# Designing a minibinder against stringent starvation protein A

The target is stringent starvation protein A from Gammaproteobacteria, a protein known to associate with RNA polymerase.

Target sequence: MTTRNRKPLMTLYSDVQCPFSHQARIVVQEKQIDCQLIELADGHWPEEVASANPYAQGPTLFDRDIVIFHSRIIMEYLDERFPHPSLMPNDPGARAQMRLMLHRLETDWFSLWPQLIGREKSPANKAKKTLREDLTVLAPLFEQNDFLMSDEFSLIDCYIAPLLWRLPQLGIKLPDSAKAVERYAQKIFNRDTFQASLSSAEKGMR

The site is a mostly helical surface that takes in target residues from Asp91 to Trp109 and from Lys129 to Ser150, along with Ile156 and Ser177. The binder, a helical protein of 82 residues, meets it through its first and third helices.

Starting binder sequence: DDDDDEEEAELARELIKALEDDPEDAEELLAFAQKKYEDGTFSKAVVLAVQFAVFQADDDDDGDDDDSRRRRRRRRRRRRRR

All structures and binding outcomes here are computational estimates, and none has been measured. Each design is made from the running best and compared with it. Edited positions always belong to the binder.

## 1. Arg77Ile

With Arg77Ile, the design ranks about level with the start. Arg77, in helix 4, only grazes the target's Gln144, and isoleucine finds no lasting contact. The binder's Glu6 also loses its hydrogen bond to target Ser177, at no evident cost. The starting design remains the running best.

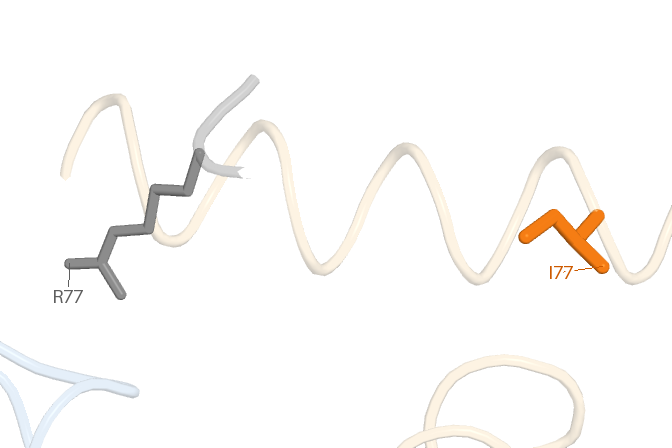
Arg77Ile is shown with the old binder laid onto the new pose, the old side chain in gray and the new in orange; target residues, blue in the close-ups, are too distant to appear here. Here and below, any dashes link polar atoms that lie close in one sampled model; the description keeps to bonds found in a majority of the models.

## 2. Asp5Val

The Asp5Val design is predicted to bind better. Asp5, in helix 1, forms a salt bridge with the target's Arg132, but it also lies against Glu133 and Thr136, which puts two negative charges close together. Valine gives up the salt bridge and keeps both packing contacts. Relief from the repulsion with Glu133 probably outweighs the lost ion pair. Val5 is carried forward.

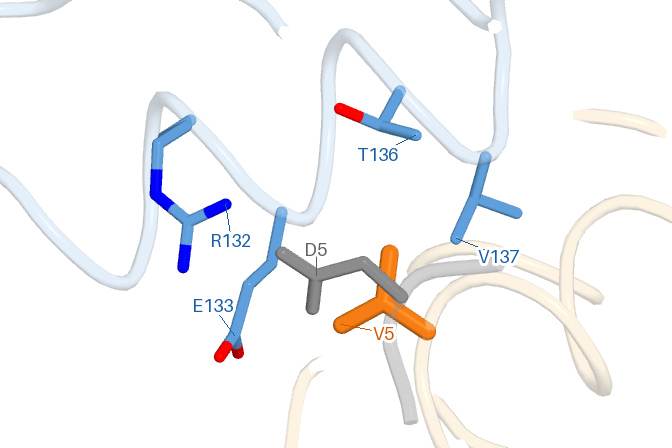
Asp5Val is shown with target residues Arg132, Glu133, Thr136 and Val137.

## 3. Phe55Gln

Phe55Gln ranks lower than the running best. In helix 3, the phenylalanine ring rests on the target's Gln97, Leu100 and Met101. Glutamine still reaches Gln97 and Met101 and adds a hydrogen bond to Gln97, but it loses Leu100. Elsewhere, binder Glu8 comes away from target Val137. The new hydrogen bond appears to be too little compensation for the lost nonpolar packing, and Phe55 stays.

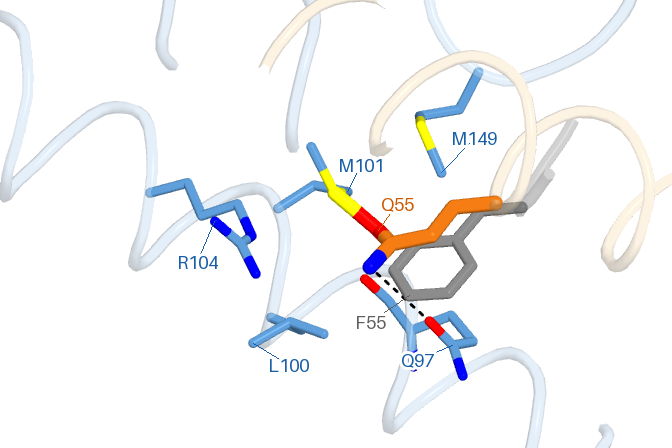
Phe55Gln is shown with target residues Gln97, Leu100, Met101, Arg104 and Met149.

## 4. Arg77Ile

Arg77Ile, now on the binder carrying Val5, leaves predicted binding essentially unchanged. Neither side chain keeps a contact with the target, so swapping charge for hydrophobic bulk has little to act on. The edit is not kept.

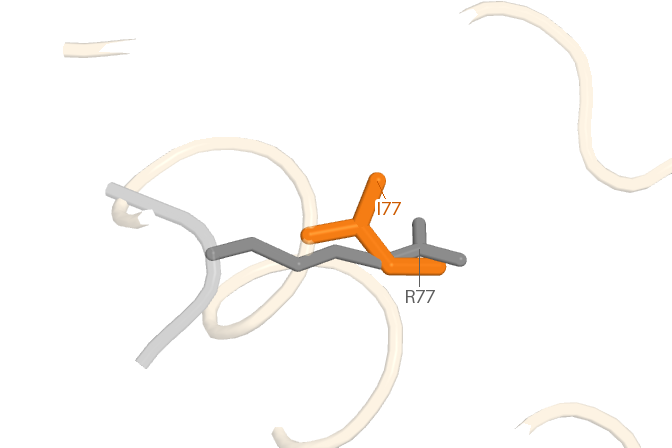
Arg77Ile is shown with no target residue near enough to draw.

## 5. Glu8Tyr

By the score, Glu8Tyr is on a par with the running best. Glu8 in helix 1 leans on the target's Val137, whereas tyrosine only brushes it despite its larger surface. Two helix 3 contacts also drop out: binder Phe52 with target Ile156, and binder Gln56 with target Met149. These losses do not register in the outcome, but the ring brings no advantage either, and Glu8 is retained.

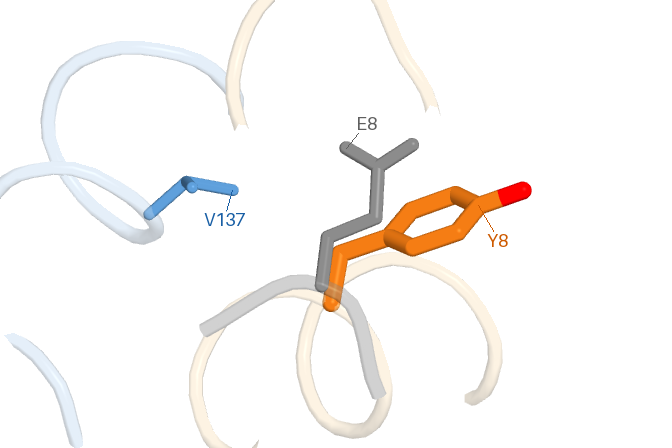
Glu8Tyr is shown beside target residue Val137.

## 6. Ala45Tyr

The Ala45Tyr design is predicted to bind far worse. Ala45, in helix 3, sets its methyl group against the target's Asp134 and Val137. With tyrosine there, the complex cannot be modelled reliably, so no new contacts can be described. A likely explanation is that the helix lies too close to the target here to admit an aromatic ring. Alanine is kept.

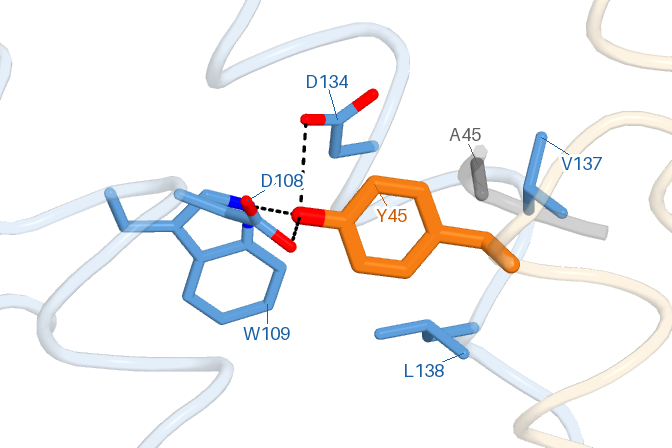
Ala45Tyr is shown with target residues Asp108, Trp109, Asp134, Val137 and Leu138.

## 7. Arg72Met

Arg72Met ranks much the same as the running best. This helix 4 position has no persistent contact with the target as either arginine or methionine. A flexible nonpolar side chain seems to add nothing without a surface to settle on, and the edit is dropped.

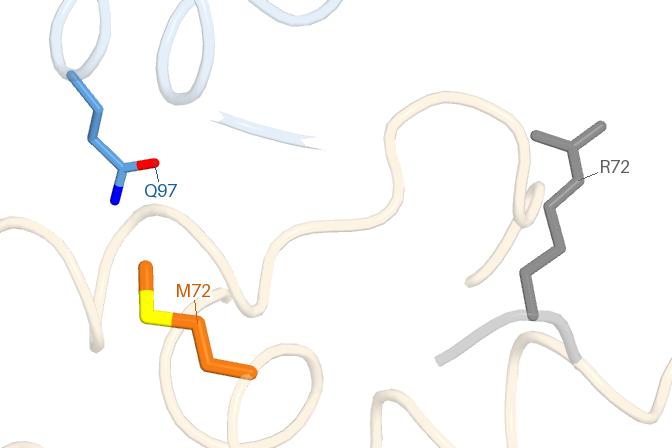
Arg72Met is shown near target residue Gln97, with the old binder laid onto the new pose.

## 8. Gln51Glu

Gln51Glu is superior by the score. Gln51, in helix 3, touches the target's Met101 and makes a hydrogen bond to Arg104. Glutamate has nearly the same shape but carries a negative charge, and it turns that hydrogen bond into a salt bridge. The Met101 contact is lost, while binder Asp58 gains one with target Gln97. Pairing the charge of Arg104 is the most plausible source of the gain. Glu51 joins Val5 in the running best.

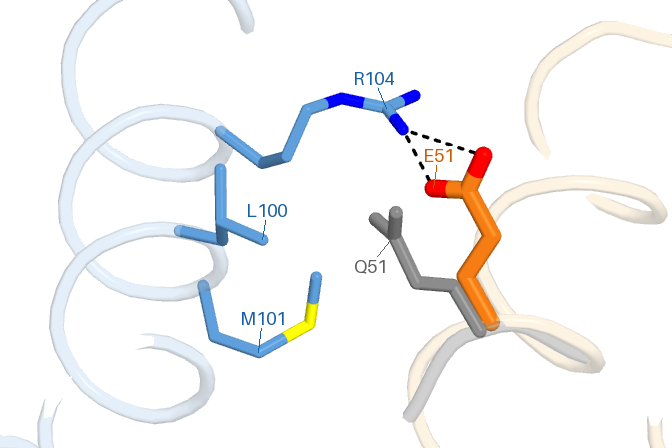
Gln51Glu is shown with target residues Leu100, Met101 and Arg104.

## 9. Asp2Glu/Arg13His

Together, Asp2Glu/Arg13His give a design that ranks lower. Both positions are in helix 1. Asp2 forms a salt bridge with the target's Arg132, which the longer glutamate fails to maintain although its charge is the same. Arg13 lies against target Pro140, and the shorter histidine hardly reaches it. Either loss could account for the result, and their shares cannot be separated. Neither edit is kept.

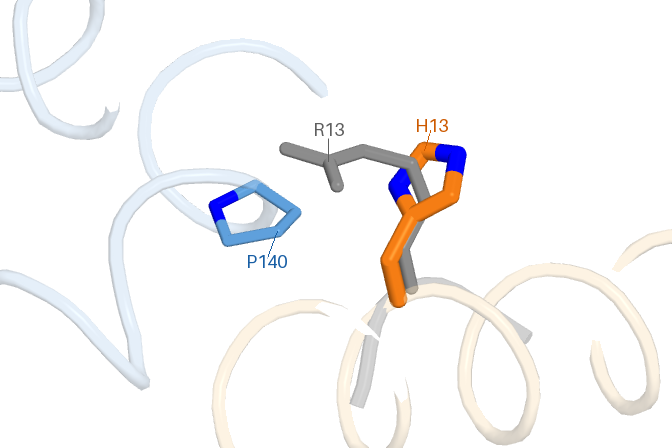
Arg13His is shown beside target residue Pro140.

## 10. Asp66Gly

Predicted binding holds about steady with Asp66Gly. Position 66 is in a binder loop, and neither aspartate nor glycine engages the target there. Binder Ile16 picks up a contact with target Pro140, far from the edit, without a clear benefit. The running best keeps Asp66.

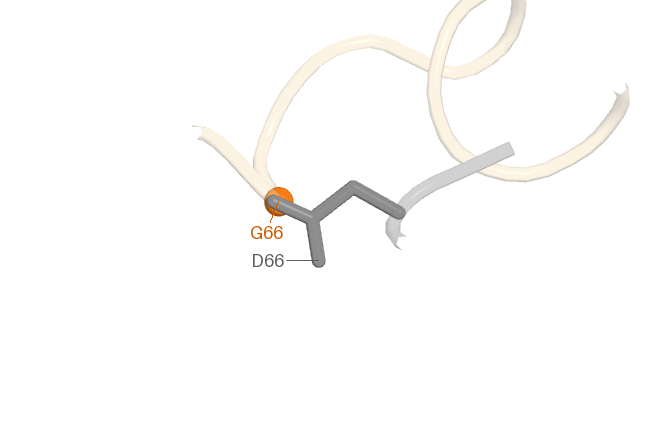
Asp66Gly is shown with no target residue close enough to appear.

## 11. Arg77Met

The Arg77Met design ranks neither higher nor lower to any clear degree. Methionine, like the arginine it replaces, stays out of regular contact with the target. Elsewhere, binder Ile16 gains target Pro140 and binder Asp58 loses target Gln97. As with isoleucine, this position seems too far from the interface to matter, and Arg77 stays.

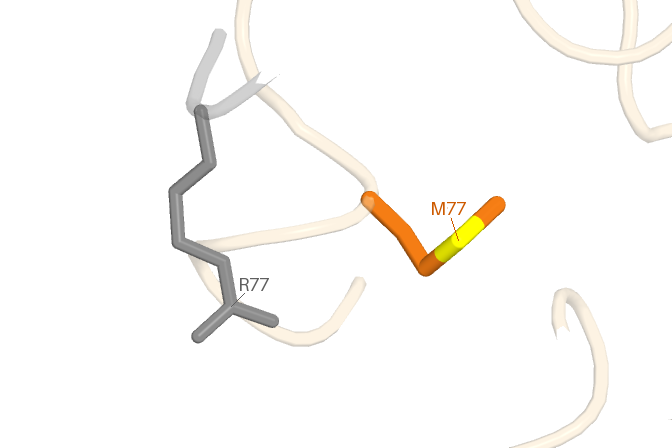
Arg77Met is shown with the old binder laid onto the new pose and no target residue within drawing range.

## 12. Phe55Ala/Asp59Ile

The Phe55Ala/Asp59Ile design is predicted to bind better. The two positions are one turn apart on helix 3. Alanine keeps the contacts that Phe55 makes with the target's Gln97 and Met101, but loses Leu100. Asp59 has no regular partner, whereas isoleucine nestles against target Ala94, Gln97, Met98 and Met149, a largely nonpolar patch suited to a branched hydrocarbon side chain. Binder Asp62 also gains contacts with target Asp91 and Ala94, while binder Phe52 loses target Leu148.

Glutamine at position 55 also loses Leu100, and that design ranks lower. The new packing at 59 may cover that cost here, or the small alanine may make room for it. Neither edit is tested alone, so the credit belongs to the pair, and both are carried forward.

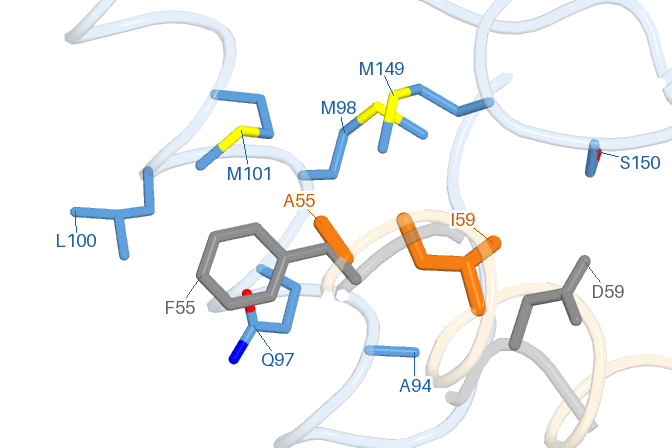
Phe55Ala/Asp59Ile is shown with target residues Ala94, Gln97, Met98, Leu100, Met101, Met149 and Ser150.

## 13. Glu51Lys

Glu51Lys is inferior by the score. Lysine still lies against the target's Arg104, but the salt bridge gives way to two positive charges side by side. Binder Ala55 also loses its contact with target Gln97. Glutamate outranks both neutral glutamine and positive lysine here, which supports the inference that this position responds to the charge of Arg104. Glu51 is retained.

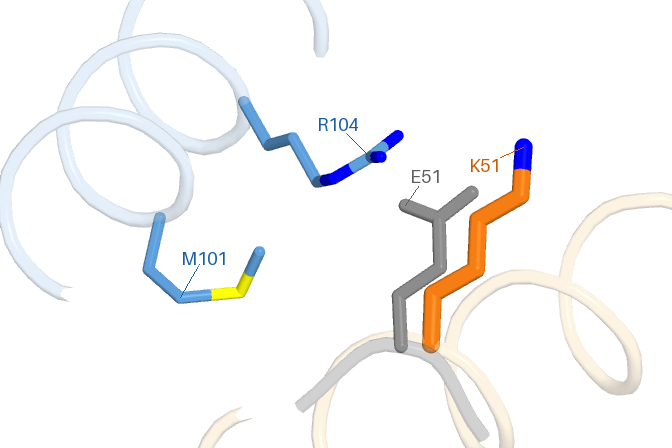
Glu51Lys is shown with target residues Met101 and Arg104.

## 14. Ala9Lys

With Ala9Lys, the design ranks higher. Ala9, in helix 1, only skims the target's Thr136, Val137 and Pro140. Lysine reaches far enough to lie against Val137 and Pro140. It forms no salt bridge, so the hydrocarbon part of its side chain is the likelier contributor.

Contacts along helix 3 shift as well. Binder Phe52 regains target Leu148, binder Gln56 trades its hydrogen bond to the backbone of target Leu141 for packing against that residue, and binder Ile59 loses target Gln97. Lys9 enters the running best.

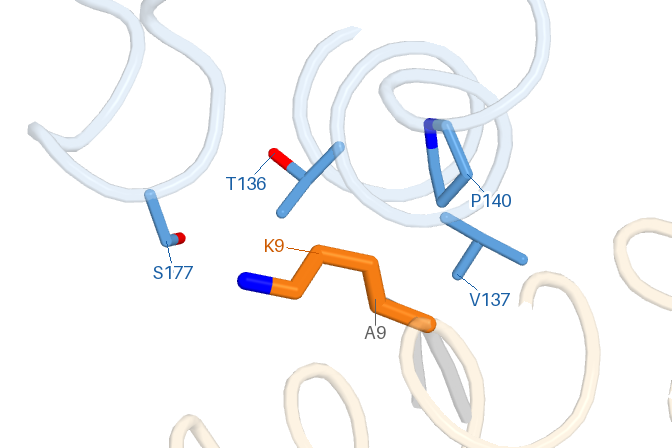
Ala9Lys is shown with target residues Thr136, Val137, Pro140 and Ser177.

## 15. Ile16Val/Glu20Val

Ile16Val/Glu20Val is predicted to bind worse. In helix 1, Ile16 spans the target's Pro140, Leu141 and Gln144, and valine, one carbon smaller, loses Pro140. Glu20 makes a hydrogen bond to target Gln144, which a valine side chain cannot do, and Val20 scarcely meets that residue. Binder Gln56 also switches from packing against target Leu141 back to bonding with its backbone. Reduced packing and the lost Gln144 bond may both contribute, and neither edit is kept.

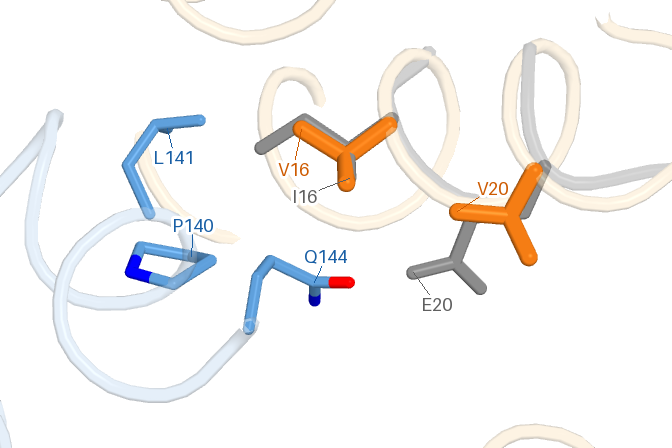
Ile16Val/Glu20Val is shown with target residues Pro140, Leu141 and Gln144.

## The overall best design

The overall best is design 14, which carries Asp5Val/Ala9Lys/Gln51Glu/Phe55Ala/Asp59Ile. It ranks far higher than the start, and its interface is predicted with confidence.

Final binder sequence: DDDDVEEEKELARELIKALEDDPEDAEELLAFAQKKYEDGTFSKAVVLAVEFAVAQADIDDDGDDDDSRRRRRRRRRRRRRR

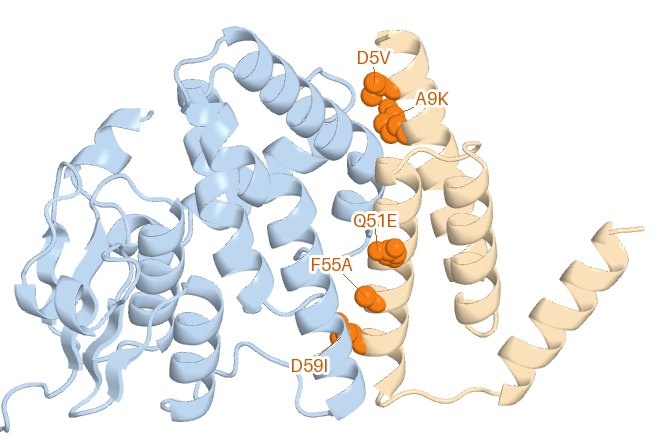
The whole final complex is shown with the target in pale blue, the binder in pale orange and the side chains that differ from the start as orange spheres.

## What this target wants from a binder

The predictions favor a nonpolar center on helix 3. Binder Phe52 contacts the target's Met101, Leu105, Leu138, Leu141, Leu148, Met149 and Ile156. Beside it, binder Leu48 and Ala49 cover target Leu138, and binder Gln56 bonds to the backbone of target Leu148. These four positions are never edited, so their importance is inferred from contacts alone. The edits favor alanine at 45, against target Asp134 and Val137, and alanine at 55 combined with isoleucine at 59, which reaches target Ala94 and Met149.

Around that center, the models favor matched charges, most clearly an acidic residue at 51 facing the target's Arg104. The final model also pairs binder Lys44 with target Asp108, and binder Arg13 with target Glu143.

On helix 1, the predictions favor an uncharged valine at 5 beside target Glu133, and a long side chain such as lysine at 9, across target Val137 and Pro140. Asp2 with Arg13, and Ile16 with Glu20, are worth keeping, although the evidence comes only from paired edits.

The predictions argue against aromatic bulk at 45, positive charge at 51, aspartate at 5, and glutamine as a lone replacement for Phe55. Tyrosine at 8 offers no predicted gain, nor do the edits at 66, 72 and 77, where the binder has little or no contact with the target.